# Substitutions in a helical minibinder against a clostridial thiamine-binding domain protein

A surface that mixes hydroxyl groups, charged side chains and exposed hydrocarbon poses a chemical problem: a binder must cover the nonpolar parts while compensating the polar groups for the water they lose. The site studied here, on a thiamine-binding protein domain-containing protein from Clostridia, spread such a mixture across strands, loops and a helix.

Target sequence: MCSVEKITSCQISFTPIGSVEYLSEIRQVLDIIKDSGLEYDVGTISTVVIGGKDRVFKLISDIYEAMDDICNFTIDVKISNLCGCGK

Starting binder, 66 residues: SKLSAEEIFSAFQQFAEEAQTLLDIMGIQLGRAESEEERREIRRDTIQTIIKKLILLIITLLEKNQ

The predicted pose of the binder on its target:
């Protein structure tokens, strides 16, 4: 019997700032998303991730912690519970 | 697969929003900067980042329409 876990969607866009290795840093973040085990879809400018709320928020934190020593960046996120309706 | 007009418009709209965020952060950094050298670096880094982001978006759009 599955617990009532909210499904969360998150649109994630990672932008390295002032970076010589711009594409390499984006690929590192994409690898972190892929290795998270969450459902994801790599879009044109961002990646949509779908999963349990705690796992989605942990992924955002993991990206920040992994890249904090590598480059300056912004992470733009749009988080929604609309996919959490379980359709 | 080819992109719809709506998908292309949405990608540029998201780029514009993220570029505005980068410009807002640049404004904060400029206000905290202690030298003209630091201000020049902040401006250069921000503008170069926006340009790199735009170029990657355009390349991605062109690749998806082939």
């Amino acid at each position: 019997m599955c617990s009532v876990e909210k499904i969360t969607s998150c649109q994630i866009s990672f932008t390295p700032i002032g970076s010589v290795e711009y594409l390499s840093e984006i690929r590192q973040v994409l690898d972190i998303i892929k290795d998270s085990g969450l459902e994801y879809d790599v879009g044109t400018i961002s990646t949509v991730v779908i999963g349990g709320k705690d796992r989605v928020f942990k992924l955002i934190s993991d990206i920040y912690e992994a890249m904090d020593d590598i480059c300056n960046f912004t992470i733009d996120v749009k988080i929604s519970n609309l996919c959490g309706c379980g359709k | 697969s080819k992109l719809s007009a709506e998908e292309i418009f949405s990608a540029f709209q998201q780029f514009a929003e993220e570029a505005q965020t980068l410009l807002d952060i640049m404004g904060i950094q400029l206000g905290r900067a202690e030298s003209e050298e630091e201000r020049r670096e902040i401006r250069r880094d921000t503008i170069q980042t926006i340009i790199k982001k735009l170029i990657l978006l355009i390349i991605t759009l062109l690749e998806k329409n082939q």

Every structure and binding outcome described here was computed rather than measured. A script chose the substitutions, and each mutant was compared with the reference, meaning the best design up to that point, initially the starting binder.

## 1. E18L

Glu18, on binder helix 1, hydrogen-bonded to target Ser13 and lay against the like-charged target Asp76, both strand residues. For the E18L variant, binding to the target probably deteriorated, and the mutant was dropped. No reliable bound arrangement emerged. Leucine removed the charge repulsion but cannot hydrogen-bond through its side chain, which suggested that this position needed a polar group.

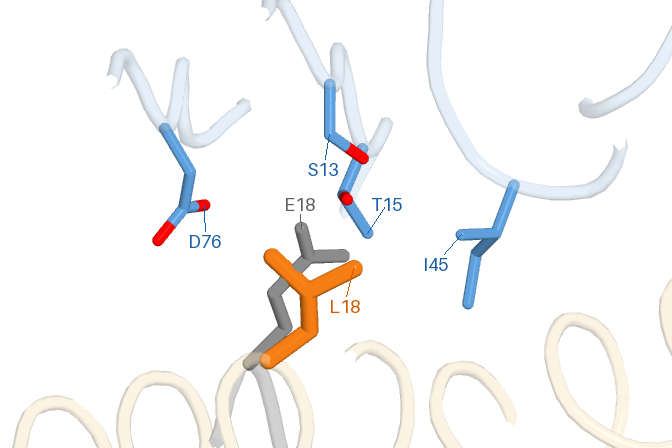
E18L near target Ser13, Thr15, Ile45 and Asp76, with the old side chain in gray, the new one in orange and target residues in blue. The close-ups each come from a single predicted structure, whose polar contacts are dashed; the description keeps to bonds found in a majority of the models.

## 2. T49A

Thr49, on binder helix 2, touched target Ile17 and hydrogen-bonded to the backbone of target Gly18, in a loop. With T49A, the binder likely ranked alongside the reference, which was retained. Alanine still reached Ile17, and binder Leu22 gained contact with target Thr74. The lost hydrogen bond apparently contributed little, or its loss was offset.

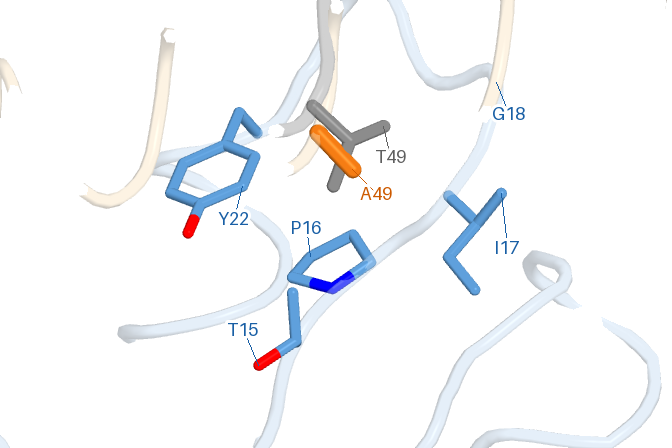
T49A beside target Pro16, Ile17 and Gly18.

## 3. A11Q and E18D

Binder Ala11, on helix 1, rested against the target loop residue Thr44, while binder Glu18 bonded to target Ser13. Variant A11Q/E18D was predicted to behave as a compromised binder and was discarded. Its placement on the target was uncertain. Aspartate keeps the negative charge with less reach, and glutamine may have crowded Thr44, but the effects were not separated.

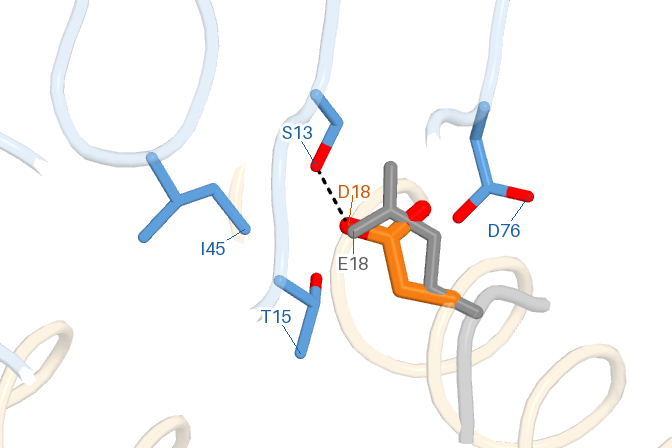
E18D with target Ser13, Thr15, Ile45 and Asp76.

## 4. E6A, E18Q and T49A

In the binder, Glu6 had no persistent target contact, Glu18 faced target Ser13 and Asp76, and Thr49 met target Ile17 and Gly18. Following E6A, E18Q and T49A, the binder was predicted to bind more strongly, and it became the reference.

Gln18 kept the Ser13 hydrogen bond and lay against target Ile45 and Asp76. Helix 1 also engaged more widely: Phe15 met target Ile45, Glu17 formed a salt bridge with target Lys78, and Thr21 hydrogen-bonded to target Asp76. A neutral amide plausibly relieved repulsion while preserving hydrogen bonding. Although T49A alone had made little difference, E18Q was not isolated, so the gain belonged to the combination.

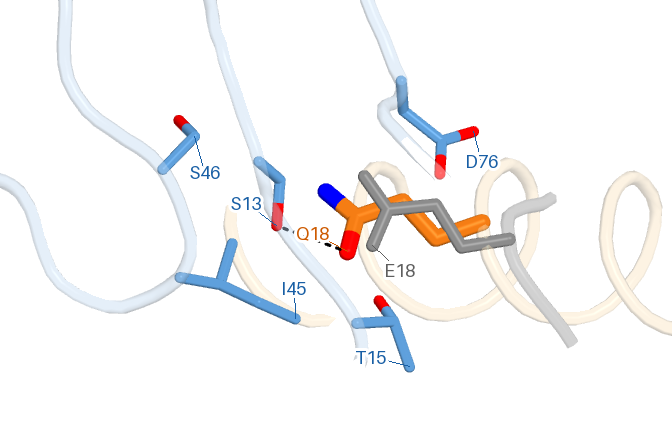
E18Q among target Ser13, Ile45, Ser46 and Asp76.

## 5. A11G, Q14I and D45T

Binder Gln14, on helix 1, hydrogen-bonded to target Gln11 and Ser46 and touched target Ile45. Binder Ala11 and Asp45 contacted target Thr44 and Gly18, respectively. For the A11G/Q14I/D45T variant, binding probably deteriorated sharply, so the reference stood. No dependable complex was obtained. Isoleucine cannot supply glutamine's hydrogen bonds, and glycine and threonine both tend to weaken helices, so several losses may have combined.

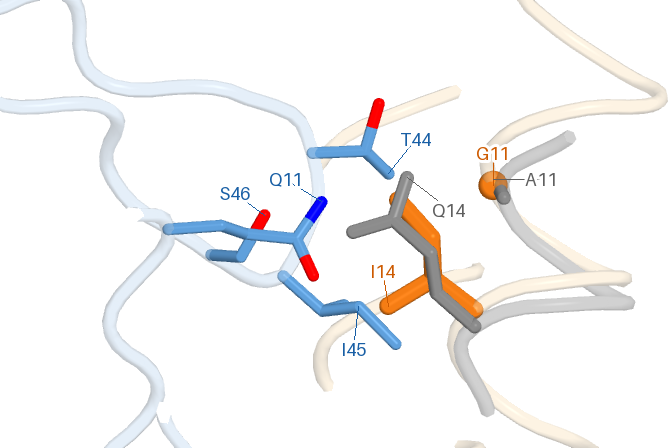
Q14I and A11G with target Gln11, Thr44, Ile45 and Ser46.

## 6. A11G, Q18K and T60K

Binder Ala11 and Thr60 approached target Thr44 from different helices, and binder Gln18 bonded to target Ser13. With A11G, Q18K and T60K, the binder likely ranked far below the reference and was not kept. It could not be positioned with confidence. Lysine at position 18 might seem a good match for target Asp76, but any attraction was perhaps outweighed by the cost of burying long, charged side chains or by glycine's flexibility.

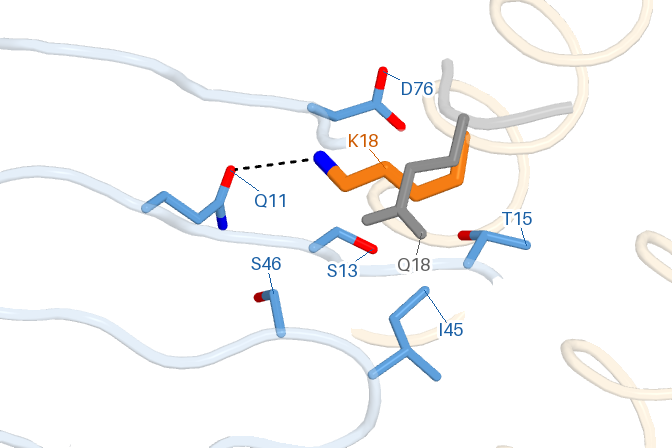
Q18K near target Gln11, Ser13, Ile45 and Asp76.

## 7. K52R

Lys52, on binder helix 2, hydrogen-bonded to the backbone of target Ser19 and leaned on Tyr22 in the target helix. Variant K52R behaved as an improved binder in the predictions and became the reference.

Arginine kept the same partners, while binder Thr21 lost its bond to target Asp76 and binder Ala49 its contact with target Ile17. These changes did not explain the gain. Arginine's flat guanidinium group may simply suit an aromatic ring and a backbone carbonyl better than lysine's amine does.

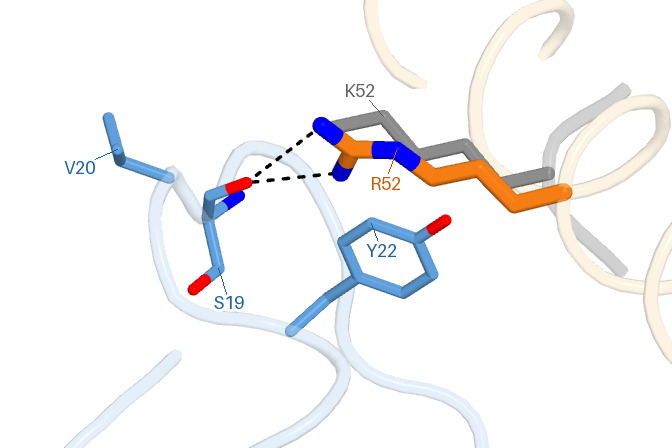
K52R beside target Ser19, Val20 and Tyr22.

## 8. T60I

Binder Thr60, late in helix 2, lay against target Thr44. Following T60I, the binder was expected to bind about as strongly as before, and the substitution was not adopted. Isoleucine maintained the contact, and binder Thr21 regained its bond to target Asp76. Threonine and isoleucine are both β-branched, so shape may have mattered more here than the hydroxyl.

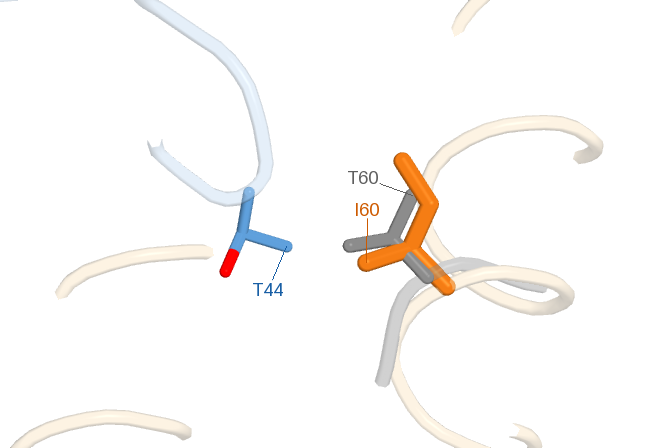
T60I next to target Thr44.

## 9. L22F

Binder Leu22, on helix 1, covered target Thr15, Ile17 and Thr74. For the L22F variant, binding probably weakened, and leucine was retained. Phenylalanine touched the threonines but no longer Ile17, and the salt bridge from binder Glu17 to target Lys78 disappeared. A rigid ring may have fitted this patch less well than an aliphatic chain.

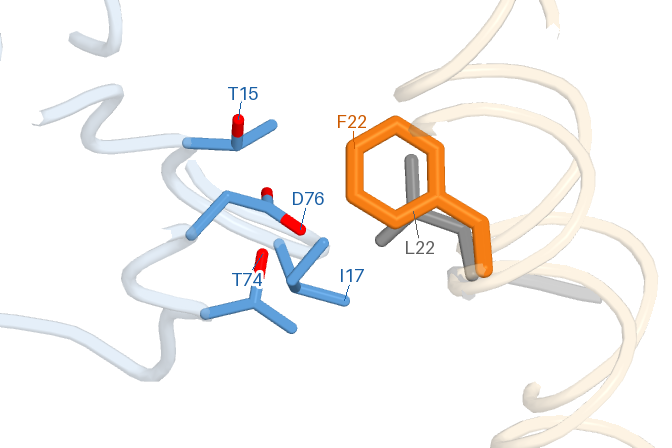
L22F with target Thr15, Ile17, Thr74 and Asp76.

## 10. R39K and R52Q

On binder helix 2, Arg39 made no lasting target contact, whereas Arg52 engaged target Ser19 and Tyr22. With R39K and R52Q, the binder likely ranked below the reference and was set aside. Gln52 preserved the backbone bond and ring contact, and Lys39 remained unengaged, so the contacts offered no explanation. Loss of the guanidinium at position 52 was a plausible cause, though R39K could not be excluded.

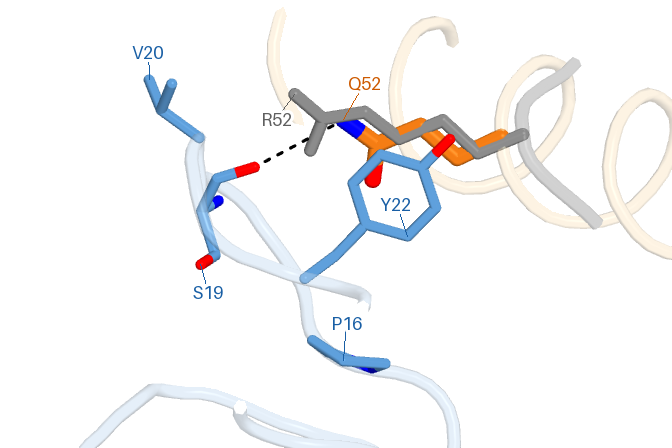
R52Q near target Pro16, Ser19, Val20 and Tyr22.

## 11. K53A, L57K and T60R

Binder Lys53, on helix 2, hydrogen-bonded to target Ser13 and Thr15 and touched target Ile45. Binder Leu57 and Thr60 adjoined target Thr44. Variant K53A/L57K/T60R was modelled as a severely compromised binder and was rejected.

Ala53 no longer held contact with the target, Lys57 touched Ile45, and Arg60 stayed on Thr44. Binder Gln18 switched its hydrogen bond from Ser13 to Thr15, and binder Phe15 left Ile45. New contacts from binder Thr21 to target Thr74 and Asp76 evidently did not compensate. Removing Lys53 may have disrupted the polar center of the interface, although the charges added near Thr44 could also have contributed.

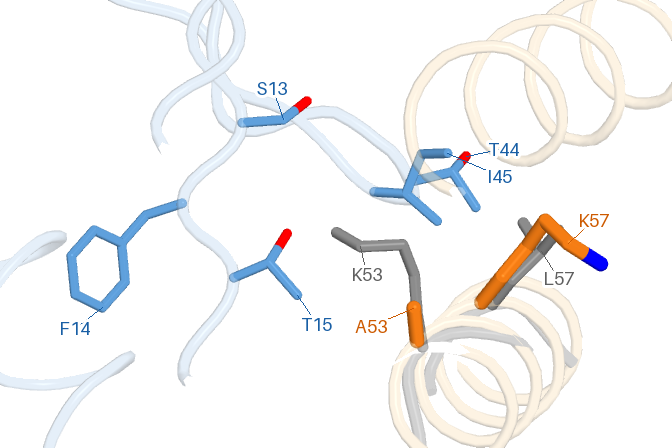
K53A and L57K with target Ser13, Thr15, Thr44 and Ile45.

## 12. R52L, L57P and L61V

Binder Arg52 met target Ser19 and Tyr22, while binder Leu57 and Leu61 rested on target Thr44. Following R52L, L57P and L61V, predicted binding was far weaker, and the reference was unchanged. No trustworthy binding geometry resulted. Proline lacks the backbone NH that a helix uses and probably distorted helix 2. Leucine's inability to bond to Ser19 and valine's shorter reach may have added to the loss.

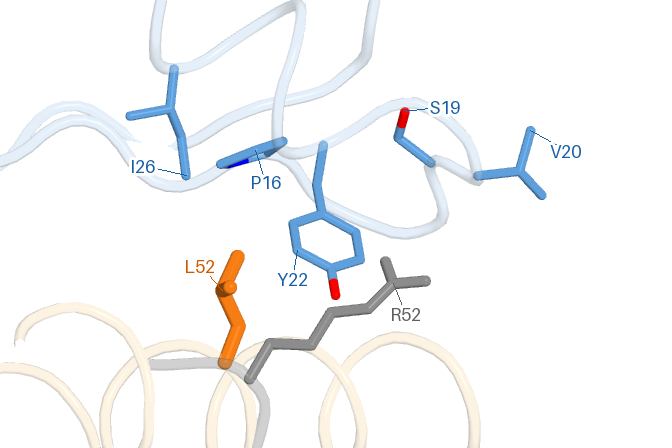
R52L near target Ser19, Tyr22 and Ile26.

## 13. A11S and L22M

Binder Ala11 touched target Thr44, and binder Leu22 lay over target Thr15, Ile17 and Thr74. For the A11S/L22M variant, binding probably improved, and this mutant became the reference.

Ser11 hydrogen-bonded to Thr44, while Met22 kept Thr15 and Ile17 but released Thr74. Binder Ala49 regained Ile17, and binder Leu56 reached target Tyr22. A small hydroxyl, a flexible nonpolar chain, or both could have accounted for the gain. The salt bridge from binder Glu17 to target Lys78 was lost, as with L22F, suggesting that it was not decisive.

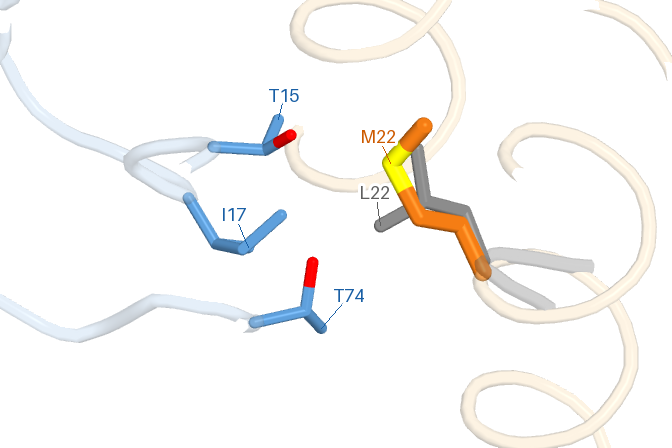
L22M beside target Thr15, Ile17 and Thr74.

## 14. I59F

Binder Ile59, on helix 2, had no stable contact with the target. With I59F, the binder likely ranked level with the reference, which stayed in place. Phenylalanine found no target partner either, so the added bulk was presumably tolerated because it lay outside the interface.

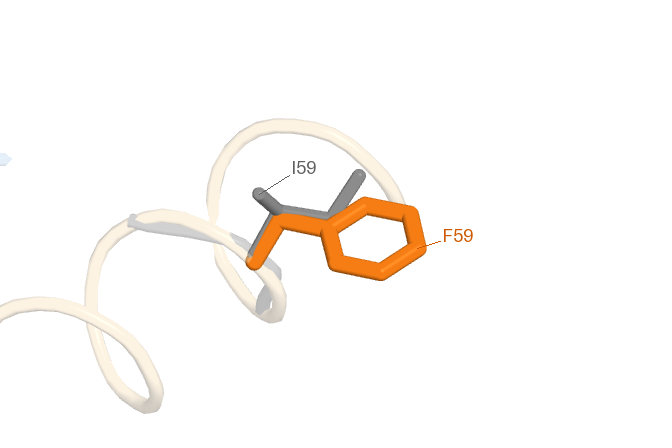
I59F, with no target residue near enough to be shown.

## 15. A49S, R52Q and I55E

On binder helix 2, Ala49 touched target Ile17, Arg52 engaged target Ser19 and Tyr22, and Ile55 had no regular target partner. Variant A49S/R52Q/I55E was computed to be a poorer binder and was not carried forward.

Ser49 added hydrogen bonds to the backbone of target Pro16 and Gly18. Gln52 stayed on Tyr22 but lost the Ser19 bond, and binder Leu56 left Tyr22. The result agreed with a preference for arginine at position 52 and little reward for hydrogen bonding at position 49. Glu55 remained off the target but might have affected the binder's fold.

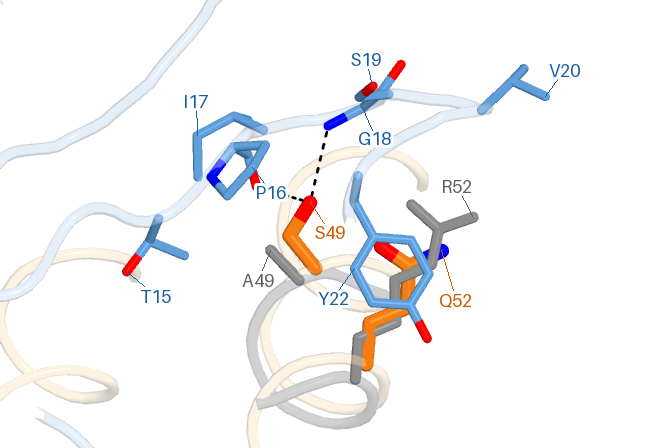
A49S and R52Q with target Pro16, Ile17, Gly18, Ser19 and Tyr22.

## 16. S11Q, K53M and T60S

Binder Ser11 hydrogen-bonded to target Thr44, which binder Thr60 also touched, and binder Lys53 bonded to target Ser13 and Thr15. Following S11Q, K53M and T60S, the binder was predicted to bind much more weakly and was discarded.

Binder Gln11 and Ser60 touched Thr44 without hydrogen bonding, and Met53 retained only its contact with target Ile45. Binder Phe15 and Gln18 lost Ile45, and binder Leu56 lost target Tyr22. Methionine resembles lysine without the terminal amine, so the result again hinted at a need for that group, although position 53 was not changed alone.

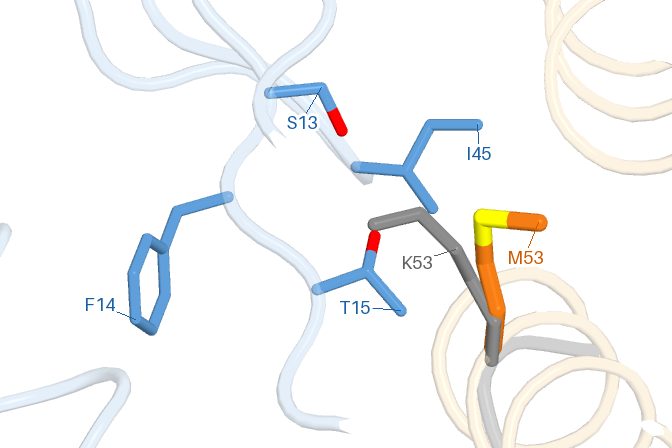
K53M among target Ser13, Phe14, Thr15 and Ile45.

## 17. I25P

Binder Ile25, on helix 1, only grazed target Thr74. For the I25P variant, binding probably deteriorated, and isoleucine was kept. Proline made no sustained target contact, while binder Thr21 regained its bond to target Asp76. Because so little direct contact was lost, disturbance of the helix seemed the likelier cause.

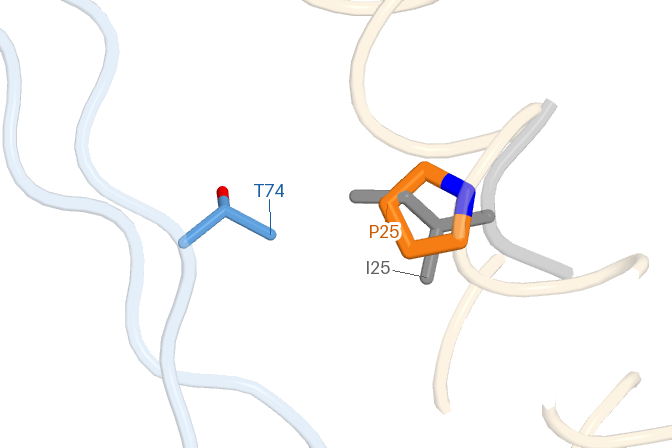
I25P near target Thr74.

## 18. F15Q and K64E

Binder Phe15, on helix 1, lay against target Ile45, and binder Lys64, near the end of helix 2, against target Thr44. With F15Q and K64E, the binder likely ranked far below the reference and was rejected.

Gln15 only brushed Ile45, and Glu64 disengaged. The losses spread along the same target loop: binder Gln14 lost its bond to Ser46, binder Lys53 left Ile45, and binder Leu61 left Thr44. The aromatic ring, the lysine, or both apparently helped seat the helices around this loop.

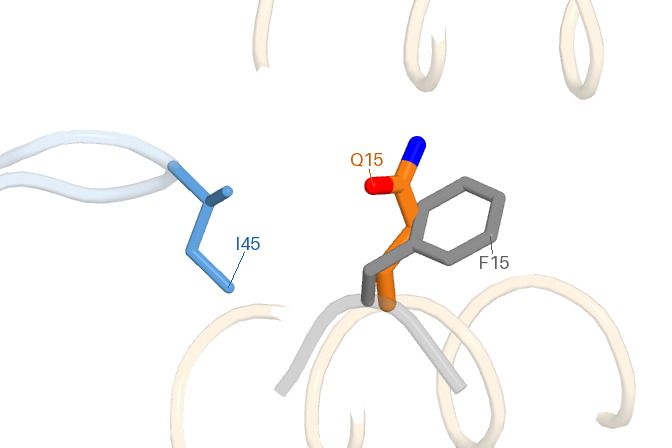
F15Q beside target Ile45.

## 19. D45N

Binder Asp45, on helix 2, touched the target loop at Gly18. Variant D45N was predicted to behave much like the reference and was not adopted. The similarly shaped asparagine kept that contact, although binder Leu56 lost target Tyr22. A negative charge therefore seemed unnecessary at this position.

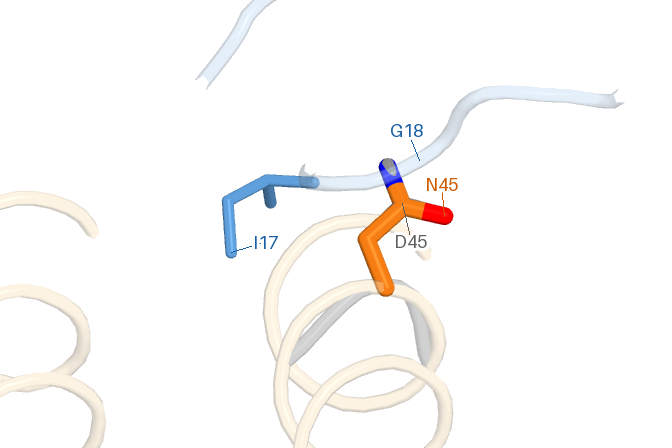
D45N next to target Ile17 and Gly18.

## The final design and what the predictions favored

Mutant 13 was the best design overall, carrying E6A, A11S, E18Q, L22M, T49A and K52R. Its predicted binding was far better than that of the starting binder, and its interface was modelled with confidence.

Final sequence: SKLSAAEIFSSFQQFAEQAQTMLDIMGIQLGRAESEEERREIRRDTIQAIIRKLILLIITLLEKNQ

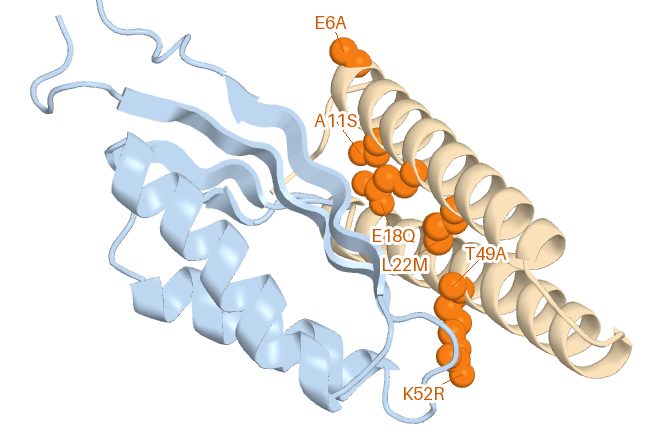
The whole final complex, with the target in pale blue, the binder in pale orange and side chains that differ from the start as orange spheres.

Over the target strands, the predictions favored long hydrogen-bonding side chains: binder Gln14 for target Gln11 and the nearby loop residue Ser46, a neutral Gln18 for target Ser13 beside Asp76, and Lys53 for target Ser13 and Thr15. Around target Thr44 and Ile45, they favored largely nonpolar cover from binder Phe15, Leu57 and Leu61, together with Lys64, a small residue such as serine at position 11, and threonine or isoleucine at position 60.

Near target Ile17, the preferred binder residues were a nonaromatic, nonpolar chain such as methionine at position 22 and a compact one at position 49, where alanine sufficed. Binder Leu56 covered target Tyr22 and Leu23. Binder Arg52, against target Ser19 and Tyr22, gave the only predicted gain traced to a single substitution, and many of the other preferences rested on combined changes.

The predictions argued against leucine at binder position 18, phenylalanine at 22 and proline within the helices. With less certainty, they also disfavored a charge at 18, glycine or glutamine at 11, and loss of Gln14, Phe15, Arg52 or Lys53.